# Mutations in a minibinder modeled against a Bacillaceae histidine kinase

Target, a Bacillaceae histidine kinase (possibly a single domain): MANIDQIREWKQTVYPVLASKVEEFHLIGYDTATIEEVWECLIAKLERKKEVYKLHQLVAAIFNLSVNEYMNWLTISAYTGPNSLESNILLGSEEEK

Starting binder: SRREILRLIRRLRRLERELKQDYPDGLRENKRNIAHLKRRERAQGEKAEKIRRLIRLVEEIWTNGKRELKQEIRDVKAELRRALRRAS

The two are predicted to dock like this:
């Protein structure tokens, strides 16, 4: 519940697991995947499911993250990030141009 | 008080379910993940030491989490025992 803030604090503790997952994505052809992207994809997944409250469960969630879930997250981020939020920000700062 | 006793009983039941169900269910998954890392260790040559450190980290997280849960159960049982004595 309030556990997402705690999960973000665990990022450094599980960083080697994250790096290993990203390396696996690179090996199967997704060379542009980054630790930050994979982490944020994981966070978005965990916010929806609210199933992680122990550190070992976070480790398991990293192992279970699929490349399909990562690619789906990238697609959703393109629709919700730049089109919904950045468009509003750009409109608000249009006077700089 | 009766409300305090009931809250401690509910917390204890939740913690015991975690130990008796969630951790055994997670054990198979943890072992599968360790086996996956061991297969990568054999394939990696010079990178094997990095993967061995990763295996140790994953094992430590599992072991420490289970130990902490068992300690929390002991602590809640002691608190419940004290609450029962105050109510008698």
């Amino acid at each position: 519940m309030a556990n997402i803030d705690q999960i973000r604090e665990w990022k450094q503790t599980v960083y080697p697991v994250l790096a290993s997952k990203v390396e696996e994505f690179h090996l199967i052809g997704y060379d542009t995947a980054t630790i930050e992207e994979v982490w944020e994809c994981l966070i978005a997944k965990l916010e929806r499911k609210k199933e992680v409250y122990k550190l070992h469960q976070l480790v398991a969630a990293i192992f279970n993250l699929s490349v399909n879930e990562y690619m789906n997250w990238l697609t959703i981020s393109a629709y919700t990030g730049p089109n919904s939020l950045e468009s509003n920000i750009l409109l608000g700062s249009e006077e700089e141009k | 008080s009766r409300r305090e006793i009931l809250r401690l009983i509910r917390r204890l039941r939740r913690l015991e379910r975690e130990l008796k169900q969630d951790y055994p269910d997670g054990l198979r998954e943890n072992k599968r993940n360790i086996a996956h890392l061991k297969r990568r260790e054999r394939a990696q040559g010079e990178k094997a030491e990095k993967i061995r450190r990763l295996i140790r980290l994953v094992e430590e997280i599992w072991t420490n989490g289970k130990r902490e849960l068992k300690q929390e159960i002991r602590d809640v049982k002691a608190e419940l025992r004290r609450a029962l004595r105050r109510a008698s």

All structures and outcomes below were computed, so every statement about binding is a prediction and not a measurement.

## D22R, L37W, R40Y and E72Q

Together, these mutations to the starting binder were computed to be unfavorable. In the first helix, R40 had hydrogen-bonded to target S20 and formed salt bridges with target E23 and E24, whereas Y40 found no lasting partner. W37 still lay against target F63, and R22 grazed target Q57.

The binder shifted, and its H36 lost hold of target E24. New hydrogen bonds, from binder Q72 to target K54 and binder E18 to target Q57, did not compensate. Removing a positive charge beside the target's glutamates was a plausible cost, although it was not tested alone. The starting binder remained the template for further mutations.

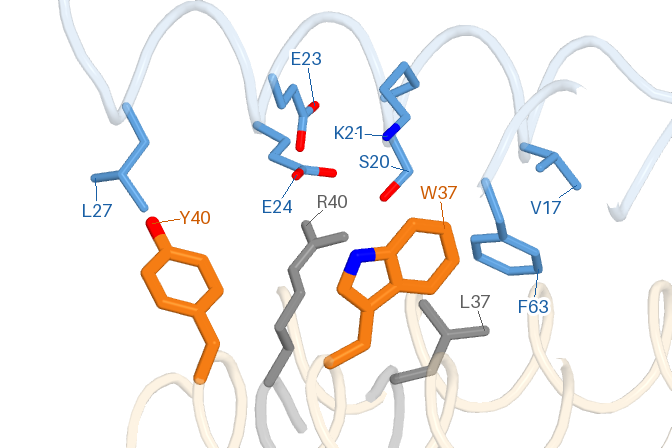
L37W and R40Y near target S20, E23, E24 and F63, with old side chains in gray, new ones in orange and target residues in blue. Each close-up shows one of several predicted models, with close polar atoms joined by dashes; the text follows the consensus of the predictions, so the two can differ.

## E18K, R32I, L37Q and L54I

This mutant was computed to be strongly unfavorable, and it could not be placed reliably on the target. Binder L37 had rested against target F63, and L54, in the second helix, against target P16 and V17. Glutamine made the first position polar, while isoleucine altered the shape of the second. E18K also reversed a charge near target K54. Any of these could have contributed.

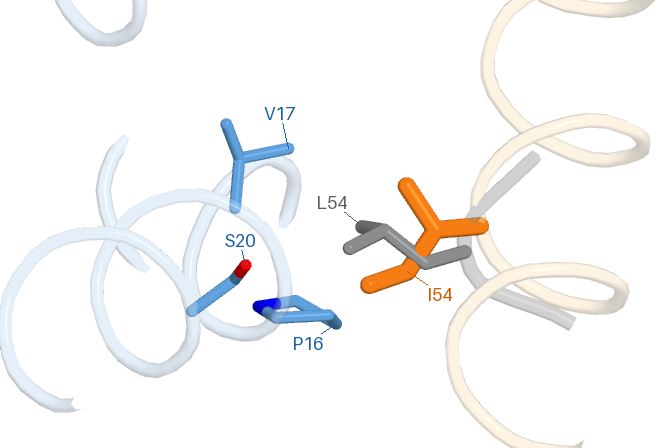
L54I beside target P16, V17 and S20, with the mutant laid onto the template's pose.

## E18Q, D22N, R32Y and I61V

The combination was computed to be highly unfavorable and gave no dependable binding geometry. Binder D22 and R32 had lacked stable contacts, and E18 had only brushed target K54. Binder I61, however, had been seated against target L55, H56 and V59. Shortening it to valine was the most direct change to the interface, though its share could not be separated here.

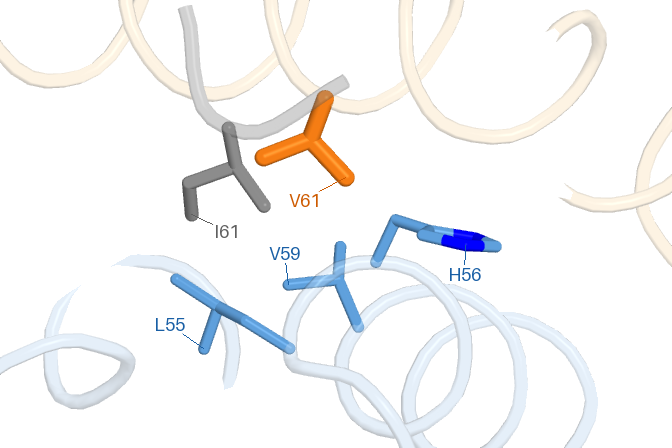
I61V with target L55, H56 and V59.

## E29Q, N33R, L54I and L57S

A strongly unfavorable effect was computed for this set, whose position on the target was uncertain. In the template, binder L54 and L57 had both covered target P16. Serine is small and polar, and probably could not replace leucine against a proline ring. The mutant also altered binder E29, which had met target A60 and N64, and put a long, charged arginine where binder N33 had touched target F63.

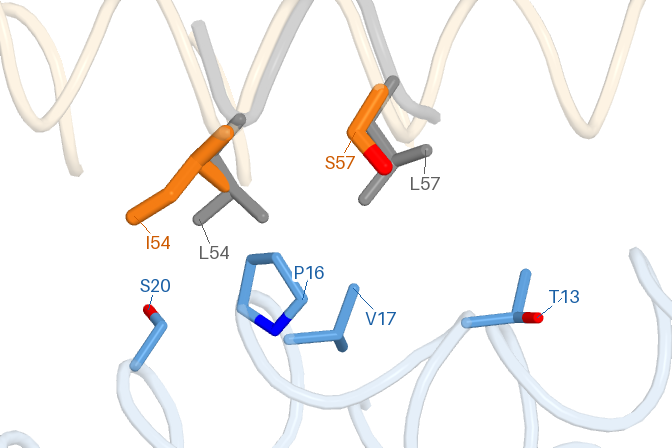
L54I and L57S near target T13, P16, V17 and S20.

## E18Q, N33E, V58I and W62H

These mutations were computed to be very unfavorable, although several contacts survived. Binder E33 still touched target F63, and H62 met target H56 with a smaller ring than tryptophan's. Binder V58 had spanned target V59 and F63, but I58 retained only F63.

Elsewhere, binder N30 gained contacts with target H56 and A60, while the hydrogen bonds from binder H36 to target E24 and binder R40 to target S20 disappeared. A poorer fit along the second helix was one possible explanation.

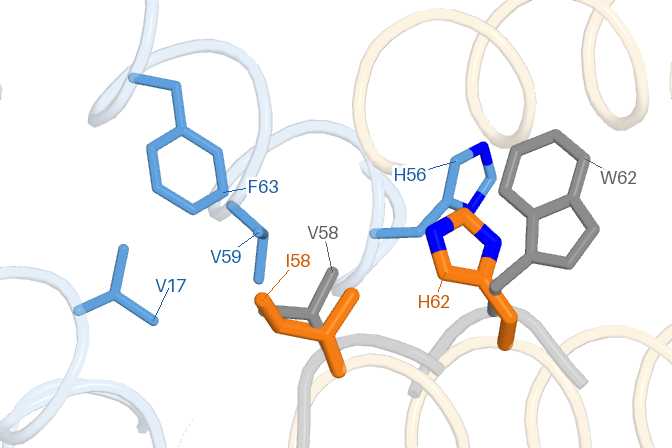
V58I and W62H with target V17, H56, V59 and F63.

## H36Y, L54Q, L57I and I61V

The mutant was computed to be markedly unfavorable, with no trustworthy placement. It changed the binder's L54, L57 and I61 at once, along the nonpolar strip that had faced target P16, V17, L55 and V59. Added polarity and altered branching may have spoiled that fit. It also replaced binder H36, which had hydrogen-bonded to target E24 and leaned on target F63.

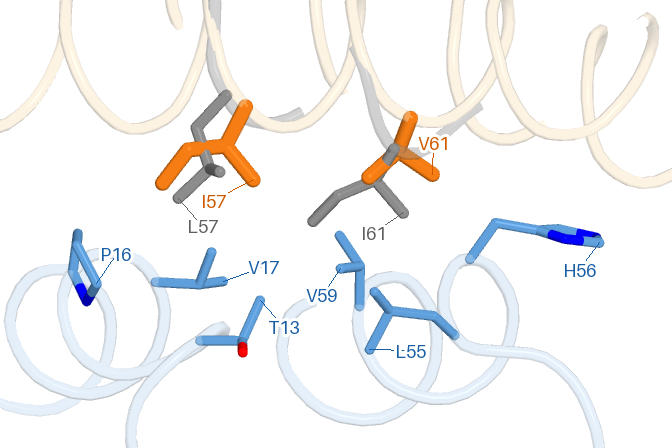
I61V and L57I near target P16, L55, H56 and V59, with the mutant superimposed on the template's pose.

## E29L

On its own, E29L was computed to be favorable. The glutamate, in the binder's first helix, had touched target A60 and hydrogen-bonded to target N64, whereas leucine made no persistent contact. Binder H36 and R40 also stopped lying against target E24, and the H36 hydrogen bond was lost. The contacts did not explain the gain, but they suggested that these interactions were dispensable. This mutant became the template.

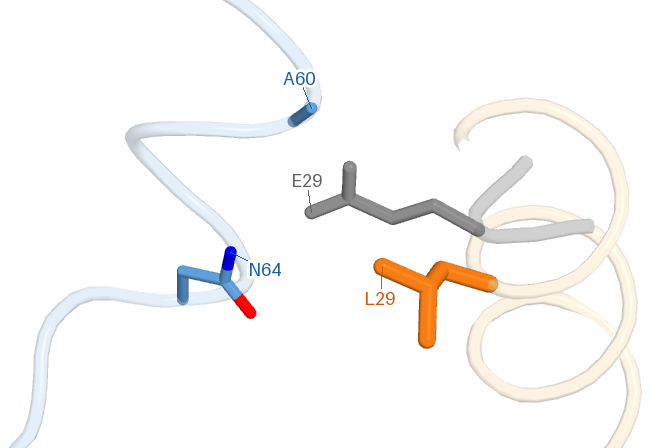
E29L near target A60 and N64.

## V58T, I61L, L69S and E72Q

Applied to the new template, these mutations were computed to be strongly unfavorable, and the complex could not be modeled with confidence. Threonine resembles valine in shape but brought a hydroxyl to the position facing target V59 and F63. Leucine kept binder position 61 nonpolar but moved its branch point. These seemed likelier causes than the changes to binder L69 and E72, which had only skimmed target K54.

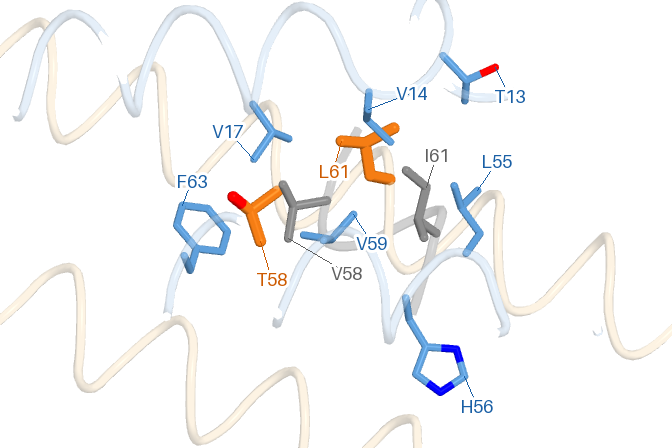
I61L and V58T with target L55, H56, V59 and F63.

## N33T, L37V, K50L and I61H

For this mutant, the computed effect was highly unfavorable, and no reliable arrangement emerged. Binder N33 and L37 had both touched target F63, and their replacements had less reach. K50L removed the binder's salt bridge from that position to target E23. I61H set a polar ring where isoleucine had met target L55, H56 and V59. No single loss could be blamed.

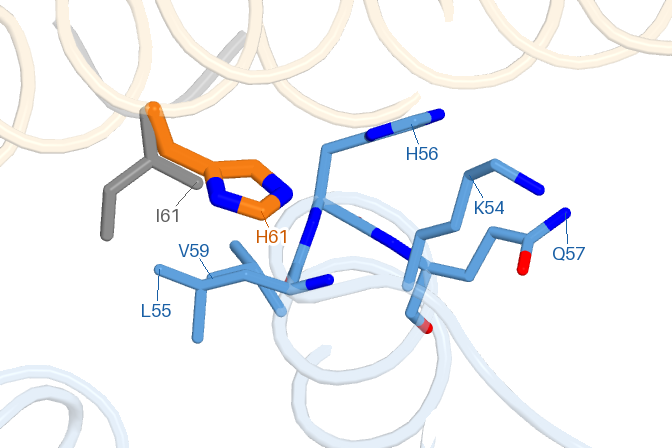
I61H near target L55, H56 and V59, with the mutant laid onto the template's pose.

## I61V

I61V alone was computed to be strongly unfavorable. The valine still touched target L55 and H56 but no longer reached target V59. Since it is only one carbon smaller than isoleucine, the site appeared to demand a close fit. This mutation may have accounted for much of the penalty in the earlier mutants that contained it.

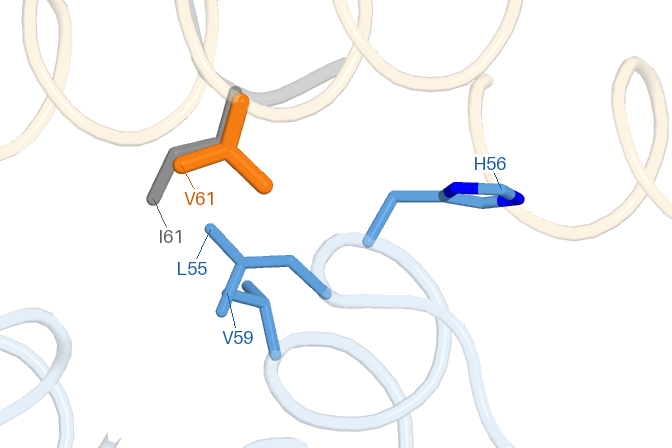
I61V beside target L55, H56 and V59.

## R14K, N33D, R40A and L57I

The group was computed to be very unfavorable. Binder D33 and I57 kept the contacts with target F63 and P16, respectively, and R14K gave up only a marginal one with target M1. Alanine at binder position 40 could form neither the hydrogen bond to target S20 nor the salt bridge to target E23. As with the R40Y mutant, this pointed to a role for the arginine without isolating it.

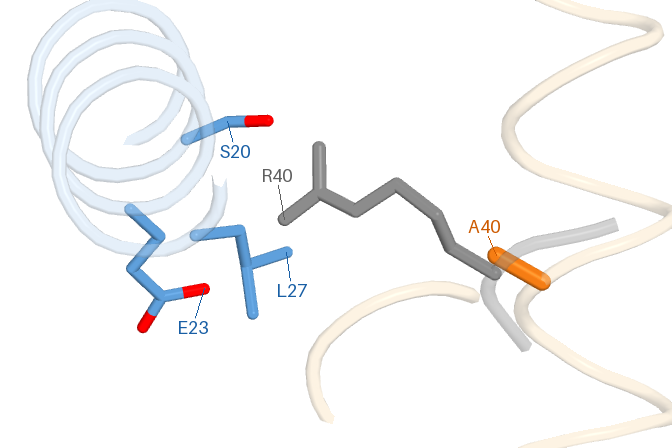
R40A near target S20, E23 and L27.

## W62M

A strongly unfavorable effect was computed for W62M. Methionine remained against target H56, and binder L29 and N30 gained contacts around target A60, but binder R40 lost its hydrogen bond to target S20. The broad, rigid tryptophan probably covered the target histidine better than a flexible chain could. The earlier mutant with the smaller H62 ring was consistent with this reading.

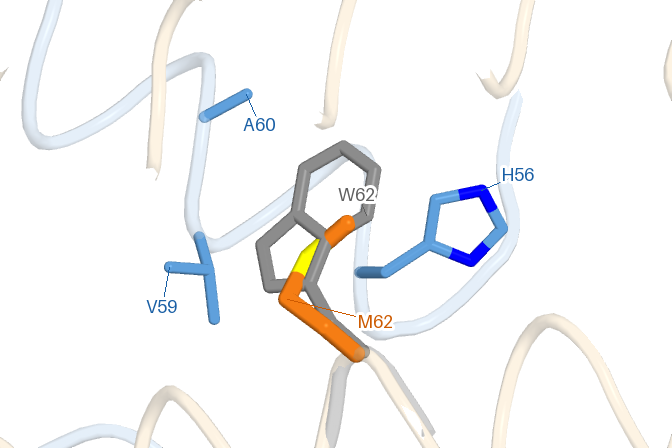
W62M with target H56, V59 and A60.

## L29D

L29D was computed to be essentially neutral, and the template kept its leucine. Neither side chain engaged the target persistently. Because an acidic residue served about as well as a nonpolar one, the earlier gain from E29L was unlikely to have come simply from removing a charge.

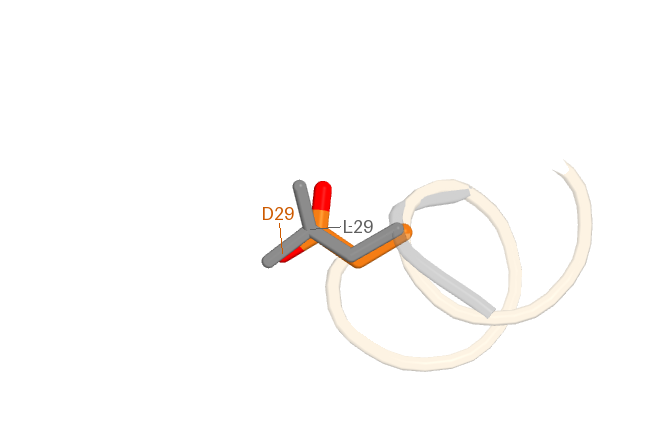
L29D, with no target residue close enough to be drawn.

## E72R

The single mutation E72R was computed to be highly unfavorable. The glutamate, in the binder's second helix, had made only slight contact with target K54. Arginine brought a positive charge close to that lysine, so repulsion was the likely cause. Even a position at the edge of the interface could therefore be sensitive to charge.

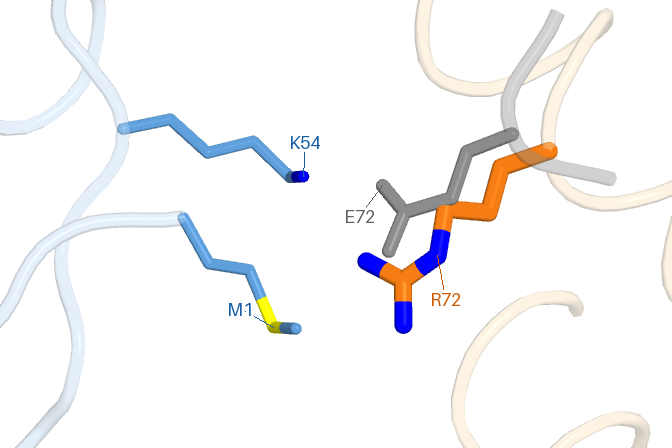
E72R near target M1 and K54.

## N33Q, V58T, G65N and E72T

These mutations were computed to be strongly unfavorable and left the binder's placement unresolved. N33Q lengthened a side chain against target F63, and V58T again added polarity beside target V59 and F63. Binder G65 had lain just within reach of target H56, where asparagine may have been crowded. E72T removed the negative charge near target K54. Their separate effects were unknown.

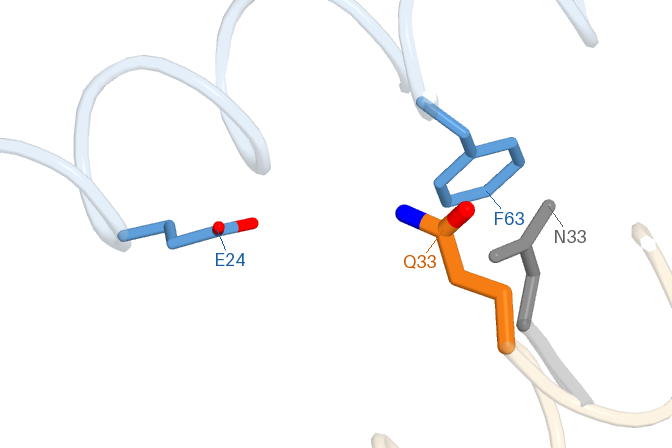
N33Q near target E24 and F63, with the mutant overlaid on the template's pose.

## E16R, L29D, G45P and S88N

In combination, these mutations were computed to be favorable. None of the binder positions held a lasting target contact before or after, so direct contacts did not explain the gain. E16R lay in the first helix, G45P in the second and S88N at the C terminus. An indirect effect on the binder's shape or overall charge was possible. L29D had been neutral alone, and the others were not tested singly. All four were carried into the template.

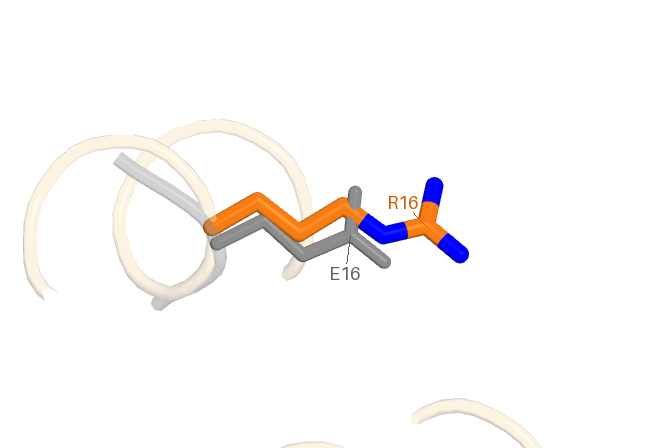
E16R, with no target residue near enough to be shown.

## Q21T

Q21T was computed to make no appreciable difference and was not retained. Neither glutamine nor threonine at this position in the binder's first helix made a stable contact with the target.

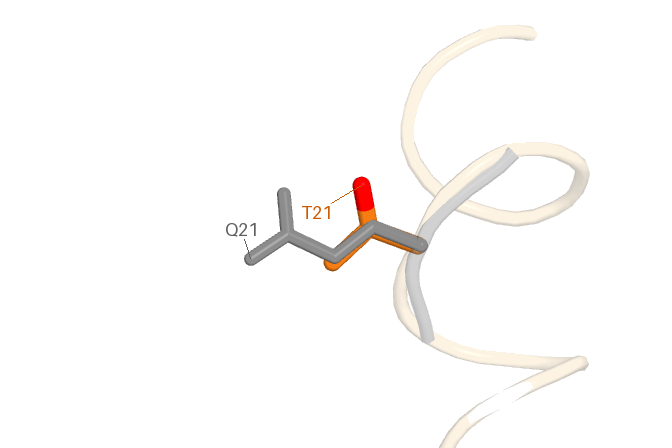
Q21T, with no target residue within drawing range.

## E18L, Y23W, W62F and E72L

This set was computed to be very unfavorable, with no credible model of the complex. Binder E18 formed a salt bridge with target K54 in the current template, and E72 lay near the same lysine. Leucines removed both negative charges. The binder's aromatic residues against target H56 also changed, Y23 growing and W62 shrinking. Lost charge pairing, a poorer ring fit or both could have been responsible.

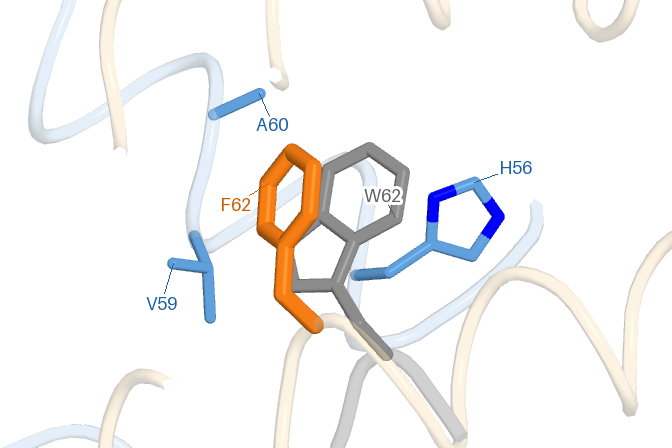
W62F beside target H56, V59 and A60.

## N33Y, L54M, W62N and G65Y

The computed effect of these mutations was strongly unfavorable, and the binder again had no well-defined position. Asparagine removed the large ring that binder W62 had laid against target H56. Tyrosines added bulk where binder N33 and G65 had approached target F63 and H56, respectively. L54M put a more flexible chain where leucine had met target P16 and V17. The causes could not be disentangled.

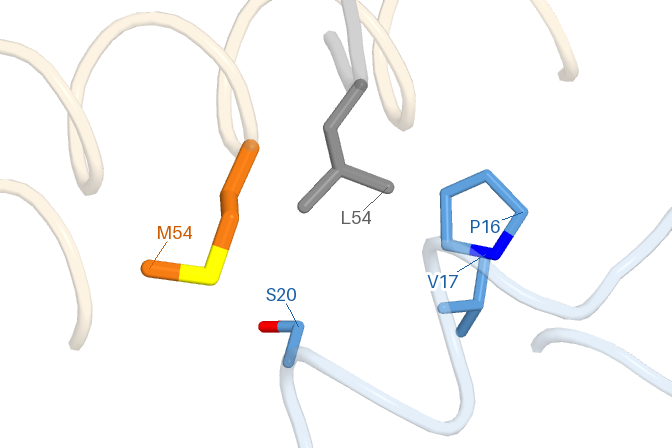
L54M near target P16, V17 and S20.

## The best design and what the predictions favor

The best design differed from the start by E16R, E29D, G45P and S88N. It was computed to be far more favorable than the starting binder, with a confidently modeled interface.

Final binder: SRREILRLIRRLRRLRRELKQDYPDGLRDNKRNIAHLKRRERAQPEKAEKIRRLIRLVEEIWTNGKRELKQEIRDVKAELRRALRRAN

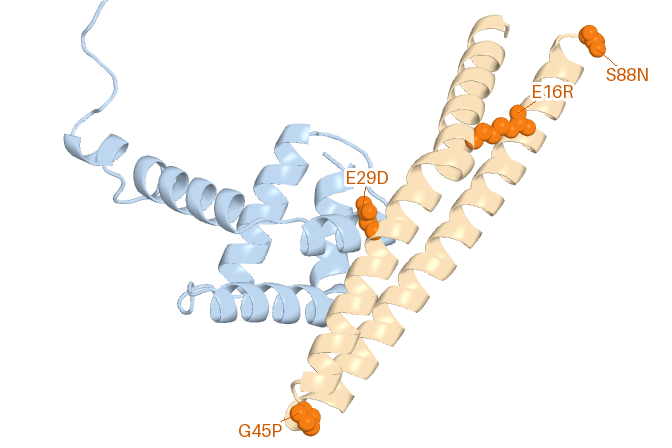
The final complex, with the target in pale blue, the binder in pale orange and side chains that differ from the start as orange spheres.

The predictions favored a closely fitted nonpolar face on the binder's second helix: L54 against target P16 and V17, L57 against target P16, V58 against target V59 and F63, and I61 against target L55, H56 and V59. They also favored aromatic cover for target H56 from binder W62 and Y23, with binder N33 and L37 against target F63. The evidence was firmest for isoleucine at 61 and tryptophan at 62, since the other positions in this core were changed only in combination.

Around the core, the models favored complementary charges. Binder R40 and K47 paired with target E23, R40 also hydrogen-bonded to target S20, and binder E18 paired with target K54. The predictions argued against shortening I61, replacing the W62 ring or placing a positive charge at binder position 72, and less directly against adding polarity to the nonpolar face or removing R40. The predicted gains came from substitutions that made no lasting target contact and left this core intact.